Designing a nanobody against a DUF971 domain-containing protein

The target is a DUF971 domain-containing protein from the Bacteroidota/Chlorobiota group, and the binder is a nanobody; residues are numbered sequentially along each chain.

Target sequence: MRPTSIKKTDADTLTVTWDDGAVTPLAIRLLRDECPCAECKGEQILLHQVLPVVQPKRPGHYDIQSLAPVGSYALQIAWGDGHATGLYSWEYLRALASTERSTPAGTP

Starting nanobody sequence: QVQLVESGGGLVRTGGSLRLSCAASGSSVNIELAKWYRQAPGLQREWIATIYKSGSTRYASSVEGRFTGSRENEETVYLYLNNLEPEDTAVYYCEVFLKSDMRSYWGQGTQVTVSS

Computed backbone of the complex, before any changes:
């Protein structure tokens, strides 16, 4: 399953259209907060017990600077604060958005 | 090899509570996100909750305010079912997306039965 379109459809939403006709709206803040990169996860795991203060967010933290496909399996998002190491697999993007509307009842 | 085990179902009276758990086991498991679903006999499977890596949660409107999802650690998530009604009777399923291979896994389901 592959995207046929990836667009920012408003200030807060990135929308993916898939080759099976599904449409997946994704909150941009969700994409940032759930960035799958090793740096974000590694820092969070290493620091979750000893992190002293909420880390300040830089300007552009939630702004998408660019989007690029990586191979045939993932999207790279470059953020306005300079972060660009997260690779969002197509499966992960669909999983992030699964809700009543985007996960059909009766499908395992 | 990864195994996903759901537990905590059972028979409970109307107004009662249960805690369901979904545990992944194996080498180096790390749940990126988990979703809870339920399926009553003769009905379609219904999404009811998502628990994200950050610990943030979202719920279907039919259960919001009564059900609470939480993350125990990297391997285990819970779904707390409160103020249960007979309409909540279903098999409850967990789907997890694992970091190790970036794939989803499903449990076998756990039966919840709410008697009037």
């Amino acid at each position: 399953m592959r995207p046929t379109s990836i667009k920012k459809t408003d200030a807060d939403t990135l929308t993916v259209t898939w080759d099976d006709g599904a449409v997946t709206p994704l909150a941009i803040r969700l994409l940032r907060d759930e960035c799958p990169c090793a740096e974000c996860k590694g820092e969070q795991i290493l620091l979750h017990q000893v992190l002293p203060v909420v880390q300040p967010k830089r300007p552009g933290h939630y702004d998408i600077q660019s989007l690029a496909p990586v191979g045939s399996y993932a999207l790279q998002i470059a953020w306005g604060d300079g972060h660009a190491t997260g690779l969002y697999s197509w499966e992960y993007l669909r999983a992030l958005a699964s809700t009543e509307r985007s996960t059909p009842a009766g499908t395992p | 090899q990864v195994q996903l085990v759901e537990s905590g179902g059972g028979l409970v009276r109307t107004g009662g509570s249960l805690r369901l758990s979904c545990a992944a086991s194996g080498s180096s498991v790390n749940i990126e996100l988990a979703k809870w679903y339920r399926q009553a006999p003769g009905l379609q499977r219904e999404w009811i909750a998502t628990i994200y890596k950050s610990g943030s949660t979202r719920y279907a409107s039919s259960v919001e305010g009564r059900f609470t999802g939480s993350r125990e650690n990297e391997e285990t998530v819970y779904l707390y079912l409160n103020n249960l009604e007979p309409e909540d009777t279903a098999v409850y399923y967990c789907e997890v997306f694992l970091k190790s291979d970036m794939r989803s896994y499903w449990g076998q389901g756990t039966q919840v039965t709410v008697s009037s």

Every structure and every binding effect described here is a computational prediction, and none has been measured in an experiment.

The first trial, made on the starting design, combines L33V and K35A, two mutations in CDR1. The pair is predicted to diminish binding, and the starting design remains the current lead. In that design, the binder's L33 rests against the target's A95, and K35 lies against A95 and S98. Neither replacement is placed reliably by the model. A likely factor is that alanine is too short to replace lysine's long side chain, though the two mutations are not separated.

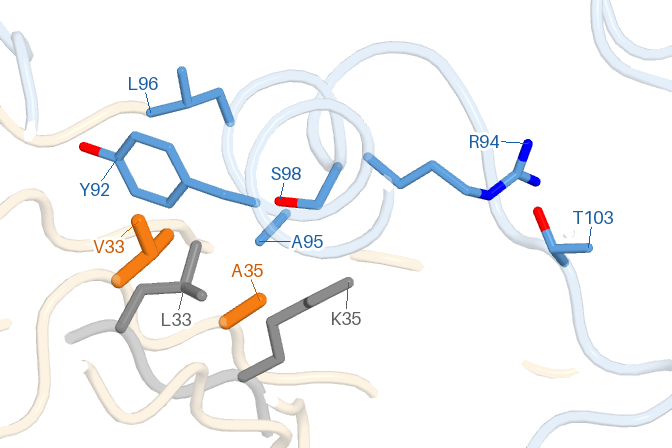
Close-up of L33V and K35A, with the old side chains in gray, the new ones in orange and the target's Y92, R94, A95, L96, S98 and T103 in blue. Each close-up shows one of several predicted models, with close polar atoms joined by dashes; the description keeps to bonds found in a majority of the models.

The second trial places an acid in CDR3 with F97D. It is predicted to be harmful and is not kept. The binder's F97 sits against the target's E91, Y92 and A95, whereas the position of D97 is uncertain. The aspartate gives up an aromatic surface and brings a negative charge towards E91, which probably repels it.

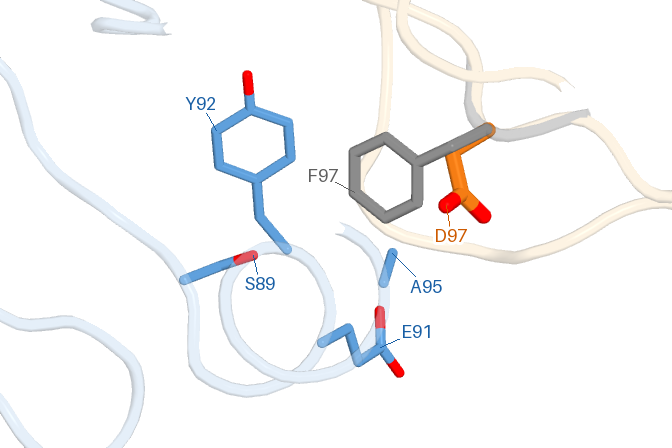
Close-up of F97D, with the variant laid onto the earlier design's pose and the target's S89, E91, Y92 and A95 shown.

The third trial joins R58W in CDR2 with K99T in CDR3. This variant ranks lower than the current lead, so both mutations are dropped. Neither the binder's R58 nor its K99 has a steady contact with the target beforehand, and neither new residue is positioned with confidence. The contacts therefore do not explain the result.

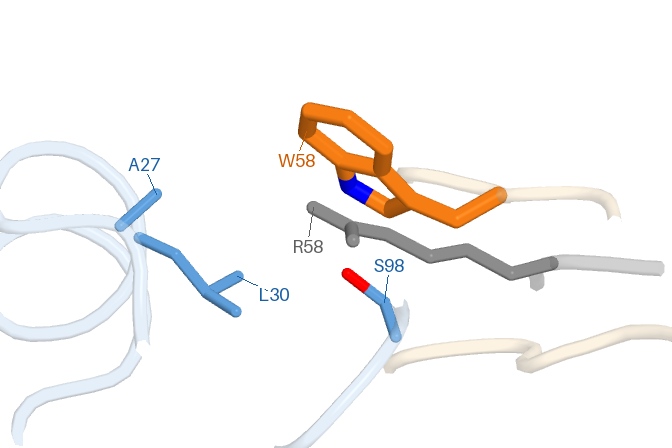
Close-up of R58W, with the target's A27, L30 and S98 shown.

In the fourth trial, S54R in CDR2 is paired with K99R in CDR3. Together they are predicted to boost binding, and both carry forward in a new current lead. The binder's S54 hydrogen-bonds to the target's E34 through both backbone and side chain. R54 instead reaches the backbone of D33, C35 and C40 and touches C40. K99 has no steady contact, while R99 hydrogen-bonds to the backbone of P36 and lies against K41. Binder residue K53 loses its own contact with K41. Arginine's capacity for several hydrogen bonds may suit this exposed target backbone, but the gain belongs to the pair.

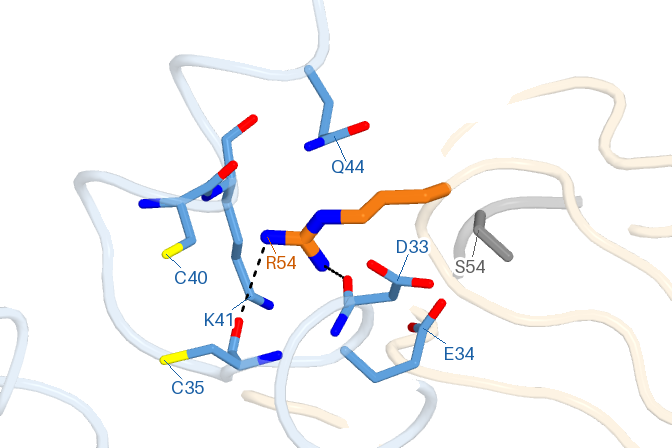
Close-up of S54R, with the target's D33, E34, C35, C40, K41 and Q44 shown.

The fifth trial tests R54K together with F97S. The double mutant scores far below the current lead and is rejected. Before the change, R54 holds the target's backbone at D33, C35 and C40, and F97 covers E91, Y92 and A95. Neither K54 nor S97 is modelled in a dependable position. Serine's small, polar side chain cannot replace phenylalanine's aromatic surface, which may account for part of the loss; the share due to R54K is unknown.

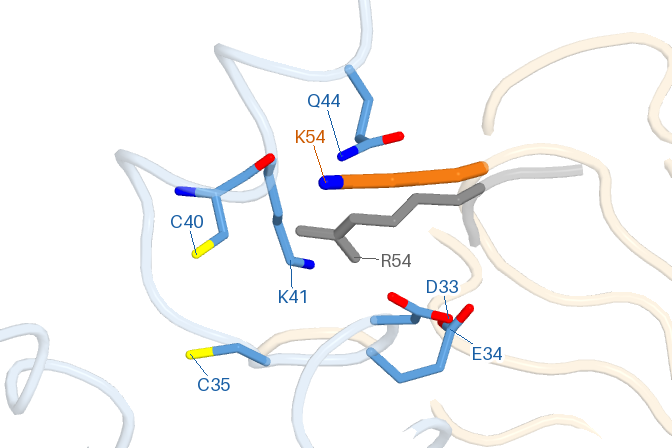
Close-up of R54K, with the variant laid onto the earlier design's pose and the target's D33, E34, C35, C40, K41 and Q44 shown.

The sixth trial makes a single mutation in CDR1, E32L. It is expected to enhance affinity, and L32 enters the current lead. The binder's E32 forms a salt bridge with the target's K41 and also touches Y92. L32 gives up that charge pairing and rests on P36 and Y92 instead. The pose shifts as well: K53 gains contact with E34 and hydrogen bonds to the backbone of C35 and C40, while R54 loses its contacts with C40 and its hydrogen bond to the backbone of D33. The nonpolar leucine probably suits the surface of P36 and Y92 better than a charged glutamate does.

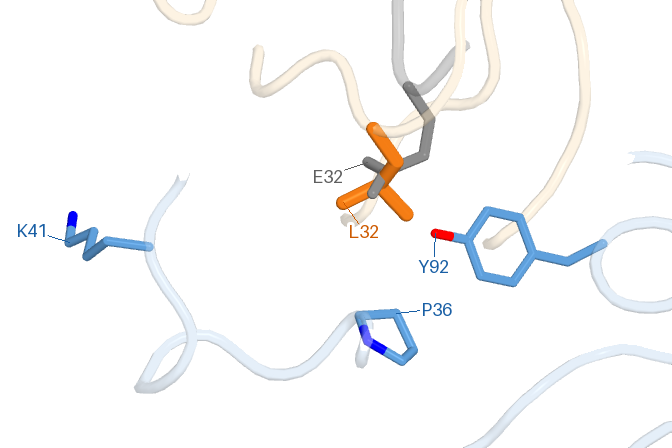
Close-up of E32L, with the target's P36, K41 and Y92 shown.

The seventh trial enlarges a CDR1 side chain with L33F. It is predicted to be harmful, and L33 stays. The leucine touches the target's A95 and L96; the phenylalanine keeps both and adds Y92. Elsewhere the shifted pose costs K35 its contact with A95, K53 a hydrogen bond to the backbone of C40, and M102 a backbone hydrogen bond to S89. The extra bulk may disturb neighbouring contacts more than its added surface repays.

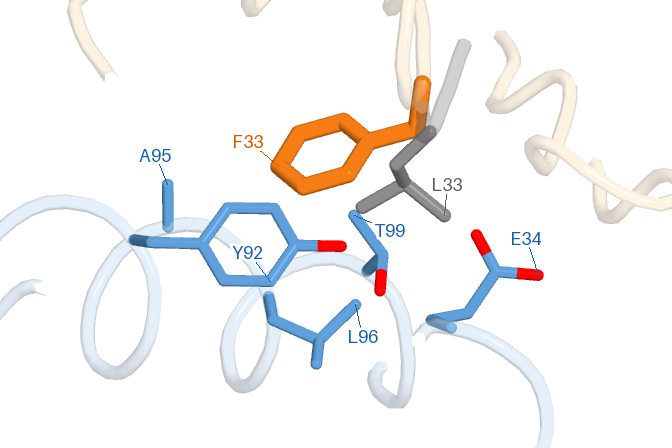
Close-up of L33F, with the target's E34, Y92, A95, L96 and T99 shown.

The eighth trial combines R54F in CDR2 with S104N in CDR3. The result ranks below the current lead and goes no further. In that lead, R54 forms a salt bridge with the target's D33 and a backbone hydrogen bond to E34. F54 loses both, resting on D33, C40, K41 and I45. N104 also lacks the hydrogen bond that S104 makes to E91. The bulky, nonpolar phenylalanine may be a poor substitute beside these acids, although S104N could contribute.

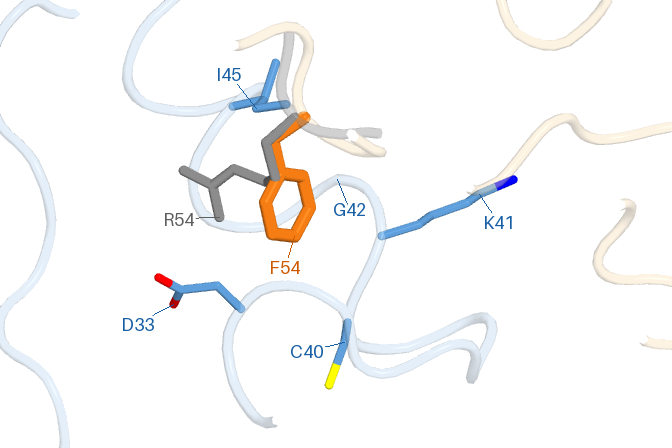
Close-up of R54F, with the old binder laid onto the new pose and the target's D33, C40, K41, G42 and I45 shown.

The ninth trial pairs two CDR2 mutations, T50Q and K53R. Together they are predicted to be helpful, and both join the current lead. T50 has no steady contact, whereas Q50 hydrogen-bonds to the backbone of the target's S98. R53 keeps the backbone hydrogen bond to E34, and its side chain now reaches the backbone of C35, P36 and C37 while touching K41. The longer, polar glutamine and the arginine plausibly add hydrogen bonds, but their separate effects are untested.

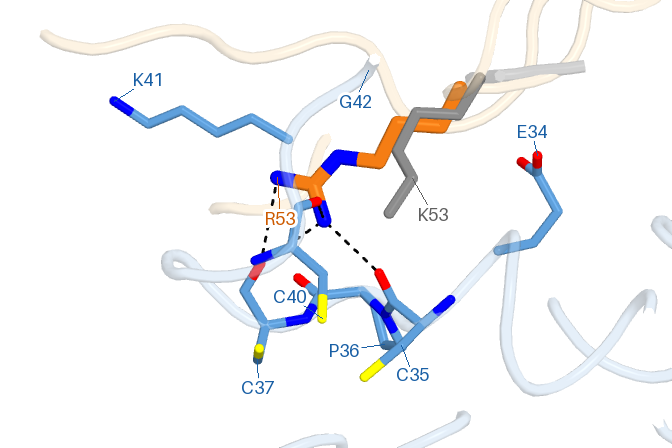
Close-up of K53R, with the target's E34, C35, P36, C37, C40, K41 and G42 shown.

The tenth trial changes CDR1 and CDR2 at once, with L33I and Y52V. This pair is expected to reduce affinity, and neither mutation is retained. I33 keeps L33's contacts with the target's A95 and L96 and adds Y92. Y52 is the larger loss: it touches L30, E34 and L96 and hydrogen-bonds to the backbone of L96, while V52 touches only E34. Valine has neither the aromatic ring nor the hydroxyl of tyrosine, a probable but not isolated cause.

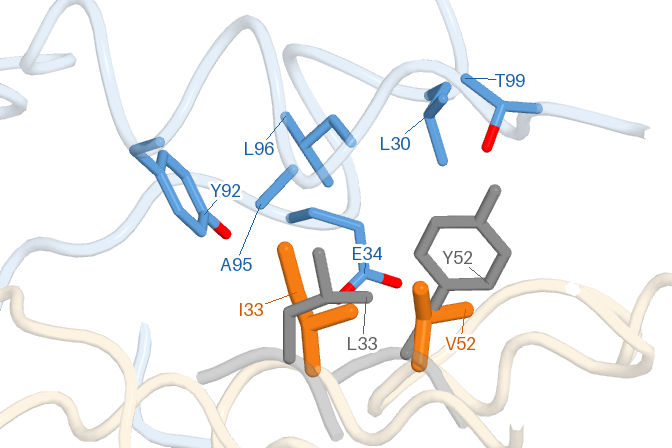
Close-up of Y52V and L33I, with the target's L30, E34, Y92, A95, L96 and T99 shown.

The eleventh trial introduces L32F and K35S, both in CDR1. Binding is predicted to diminish greatly, and the current lead is unchanged. F32 stays on the target's Y92 but exchanges P36 for K41. K35 touches A95 and hydrogen-bonds to its backbone; S35 has no steady contact. As the pose shifts, Y52 loses its hydrogen bond to L96, and R53 loses those to E34 and C35. The short serine probably cannot span the distance that lysine does, though the effect of L32F cannot be separated.

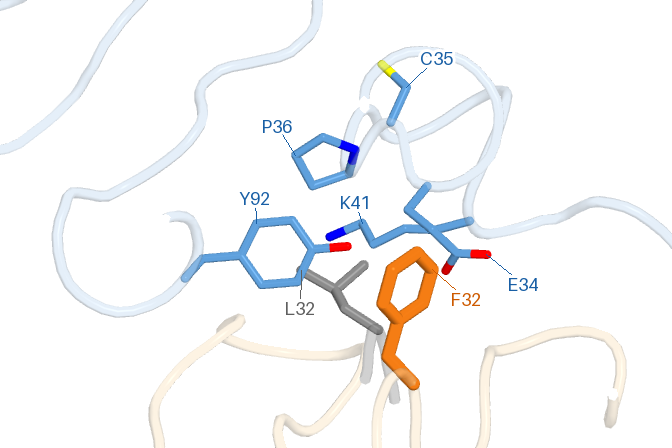
Close-up of L32F, with the target's E34, C35, P36, K41 and Y92 shown.

The twelfth trial substitutes a CDR3 residue with M102H. It scores below the current lead, so M102 remains. The methionine touches the target's P36, S89 and Y92, whereas the histidine touches Y73 and S89. Hydrogen bonds from Y52 to L96 and from S104 to E91 also disappear. A more polar histidine is probably less suited to the surface formed by P36 and Y92.

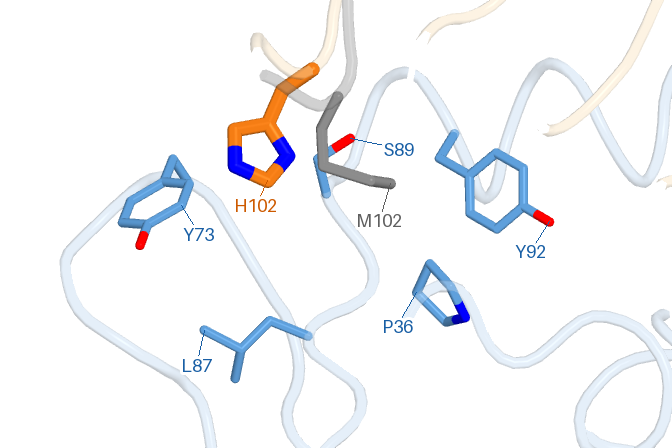
Close-up of M102H, with the target's P36, Y73, L87, S89 and Y92 shown.

The thirteenth trial tests R54Y in CDR2 on its own. It is predicted to be harmful and is set aside. R54 touches the target's D33, hydrogen-bonds to its backbone and makes a backbone hydrogen bond to E34. Y54 still touches D33, adds Q44 and reaches the backbone of C40, but the bond to E34 is gone. The bulky aromatic ring may be what disrupts it.

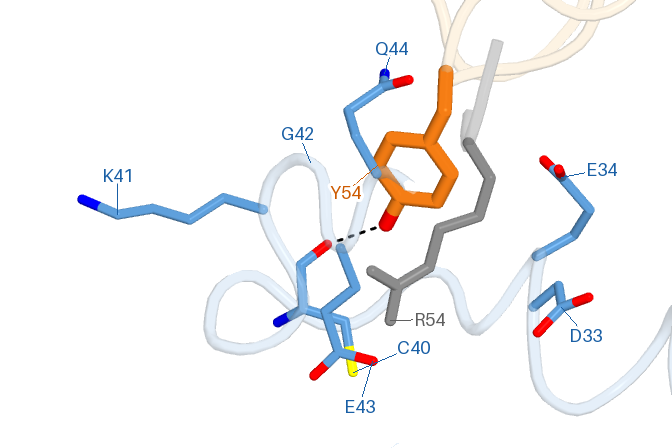
Close-up of R54Y, with the target's D33, E34, C40, K41, G42, E43 and Q44 shown.

The fourteenth trial changes only CDR3, with R99Y. It ranks far lower than the current lead, which keeps R99. Yet Y99 preserves the arginine's contacts with the target's P36, C37 and A38, and adds K41 and a hydrogen bond to the backbone of A38. Nearby, L32 loses P36 and R53 loses a hydrogen bond to C37. These modest losses do not clearly explain so large a drop.

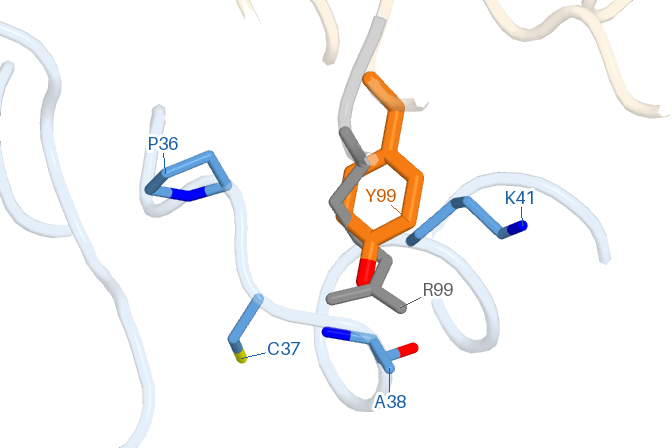
Close-up of R99Y, with the target's P36, C37, A38 and K41 shown.

The fifteenth trial unites R54F in CDR2 with R99L in CDR3. The double mutant is predicted to be severely harmful, and neither change is kept. F54 retains the backbone hydrogen bond to the target's E34 and touches E34, P36 and K41; L99 leaves P36, C37 and A38 for Y92. The whole pose differs, so local contacts are a weak guide. Removing two arginines takes away much hydrogen-bonding capacity, a possible reason.

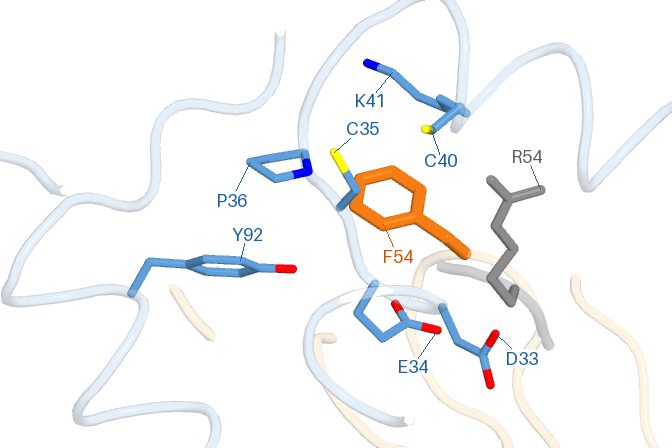
Close-up of R54F, with the target's D33, E34, C35, P36, C40, K41 and Y92 shown.

The sixteenth trial adds a hydroxyl in CDR3 with F97Y. It is predicted to be harmless, scoring about level with the current lead, which nevertheless keeps F97. Y97 still rests on the target's E91 and A95 but loses Y92. Retaining an aromatic ring probably explains why so little changes.

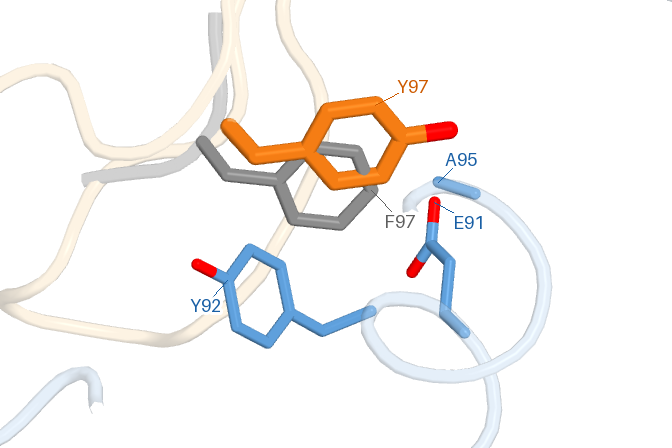
Close-up of F97Y, with the target's E91, Y92 and A95 shown.

The seventeenth trial joins L33T in CDR1 with R54S in CDR2, the latter restoring the starting residue. The pair is predicted to boost binding, and both mutations enter the current lead. T33 keeps the target's A95 but gives up L96. S54 loses R54's contacts with D33, keeps the backbone hydrogen bond to E34 and adds one from its side chain. Q50 gains a hydrogen bond to the backbone of A95, while W47, R99 and M102 each lose a contact. A small, polar serine may suit E34 well, but the pair shares the credit.

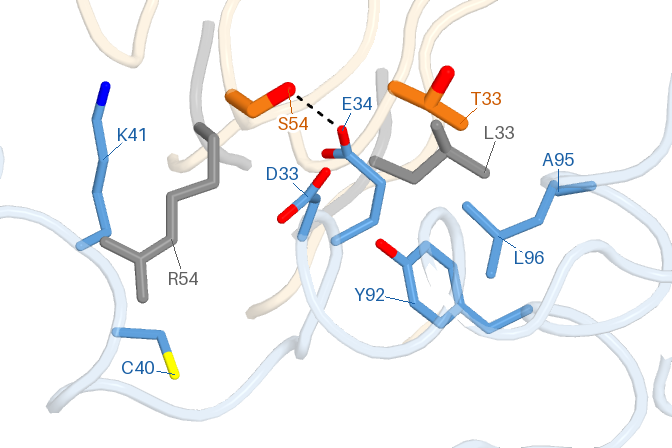
Close-up of R54S and L33T, with the target's D33, E34, C40, K41, Y92, A95 and L96 shown.

The eighteenth trial makes a small polar exchange in CDR2, S56N. It is predicted to be neutral, and S56 stays in the current lead. The serine only grazes the target's E34; the asparagine grazes D33 as well. R53 loses its hydrogen bond to the backbone of P36. The similar polarity and slight contact of both residues may explain the small effect.

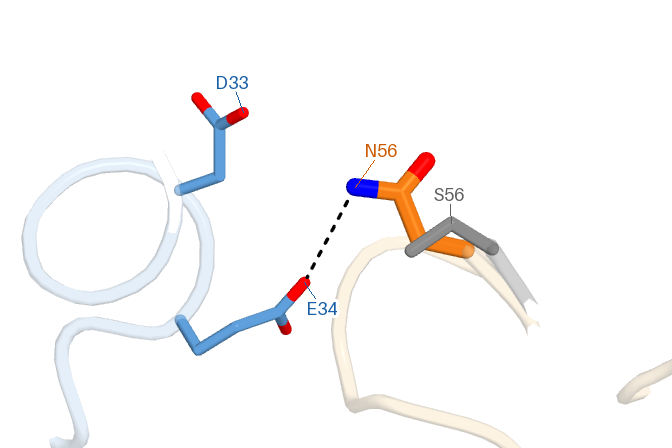
Close-up of S56N, with the target's D33 and E34 shown.

The nineteenth trial pairs Y52W with S54G, both in CDR2. It ranks below the current lead, and both mutations are discarded. W52 keeps all of Y52's contacts and adds the target's S98. G54 retains the backbone hydrogen bond to E34 but loses the one from the side chain, and R53 loses its contacts with P36. Glycine has no side chain to offer E34, a plausible reason, though Y52W is not cleared.

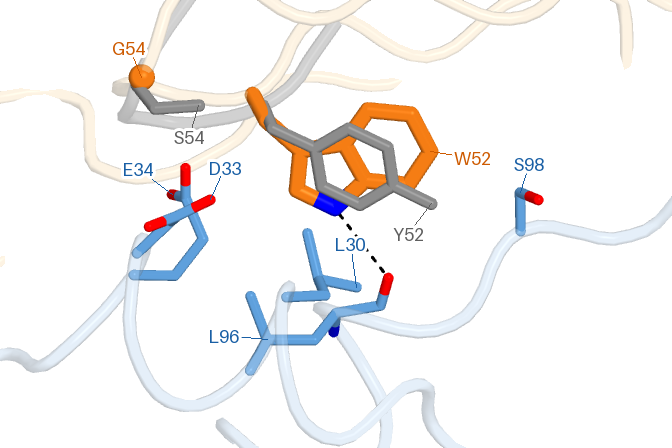
Close-up of Y52W and S54G, with the target's L30, D33, E34, L96 and S98 shown.

The best design is therefore the lead set in the seventeenth trial. It differs from the start by E32L, L33T, T50Q, K53R and K99R, and is predicted to bind far better, with moderate confidence in its modelled interface.

Final nanobody sequence: QVQLVESGGGLVRTGGSLRLSCAASGSSVNILTAKWYRQAPGLQREWIAQIYRSGSTRYASSVEGRFTGSRENEETVYLYLNNLEPEDTAVYYCEVFLRSDMRSYWGQGTQVTVSS

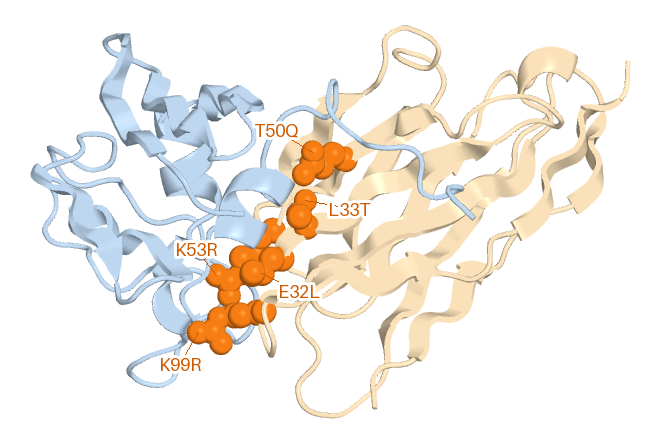
The whole final complex, with the target in pale blue, the binder in pale orange and the side chains that differ from the start shown as orange spheres.

For this target, the predictions favor a nonpolar patch flanked by hydrogen bonds. Around the target's P36, Y92 and A95, they favor leucine at binder position 32, an aromatic residue at 97 and methionine at 102. An acid at 97 or a histidine at 102 is best avoided. Position 33 seems to want a modest side chain: phenylalanine is harmful alone, while threonine succeeds only as part of a pair. Lysine at 35 and tyrosine at 52 look worth keeping, although their replacements were always tested alongside other mutations.

Along the target's loop from C35 to C37, arginine at 53 and 99 is favored for its hydrogen bonds to the backbone. Tyrosine at 99 is strongly disfavored, for reasons the contacts leave unclear. Glutamine at 50 arrives together with R53, so its own value is unknown. Facing E34, position 54 suits a small, polar serine; arginine also appears in a successful pair, but tyrosine is harmful alone and phenylalanine fails in both of its pairs. The broader lesson is that gaining contacts is not enough: several variants touch more of the target at the mutated position and still rank lower.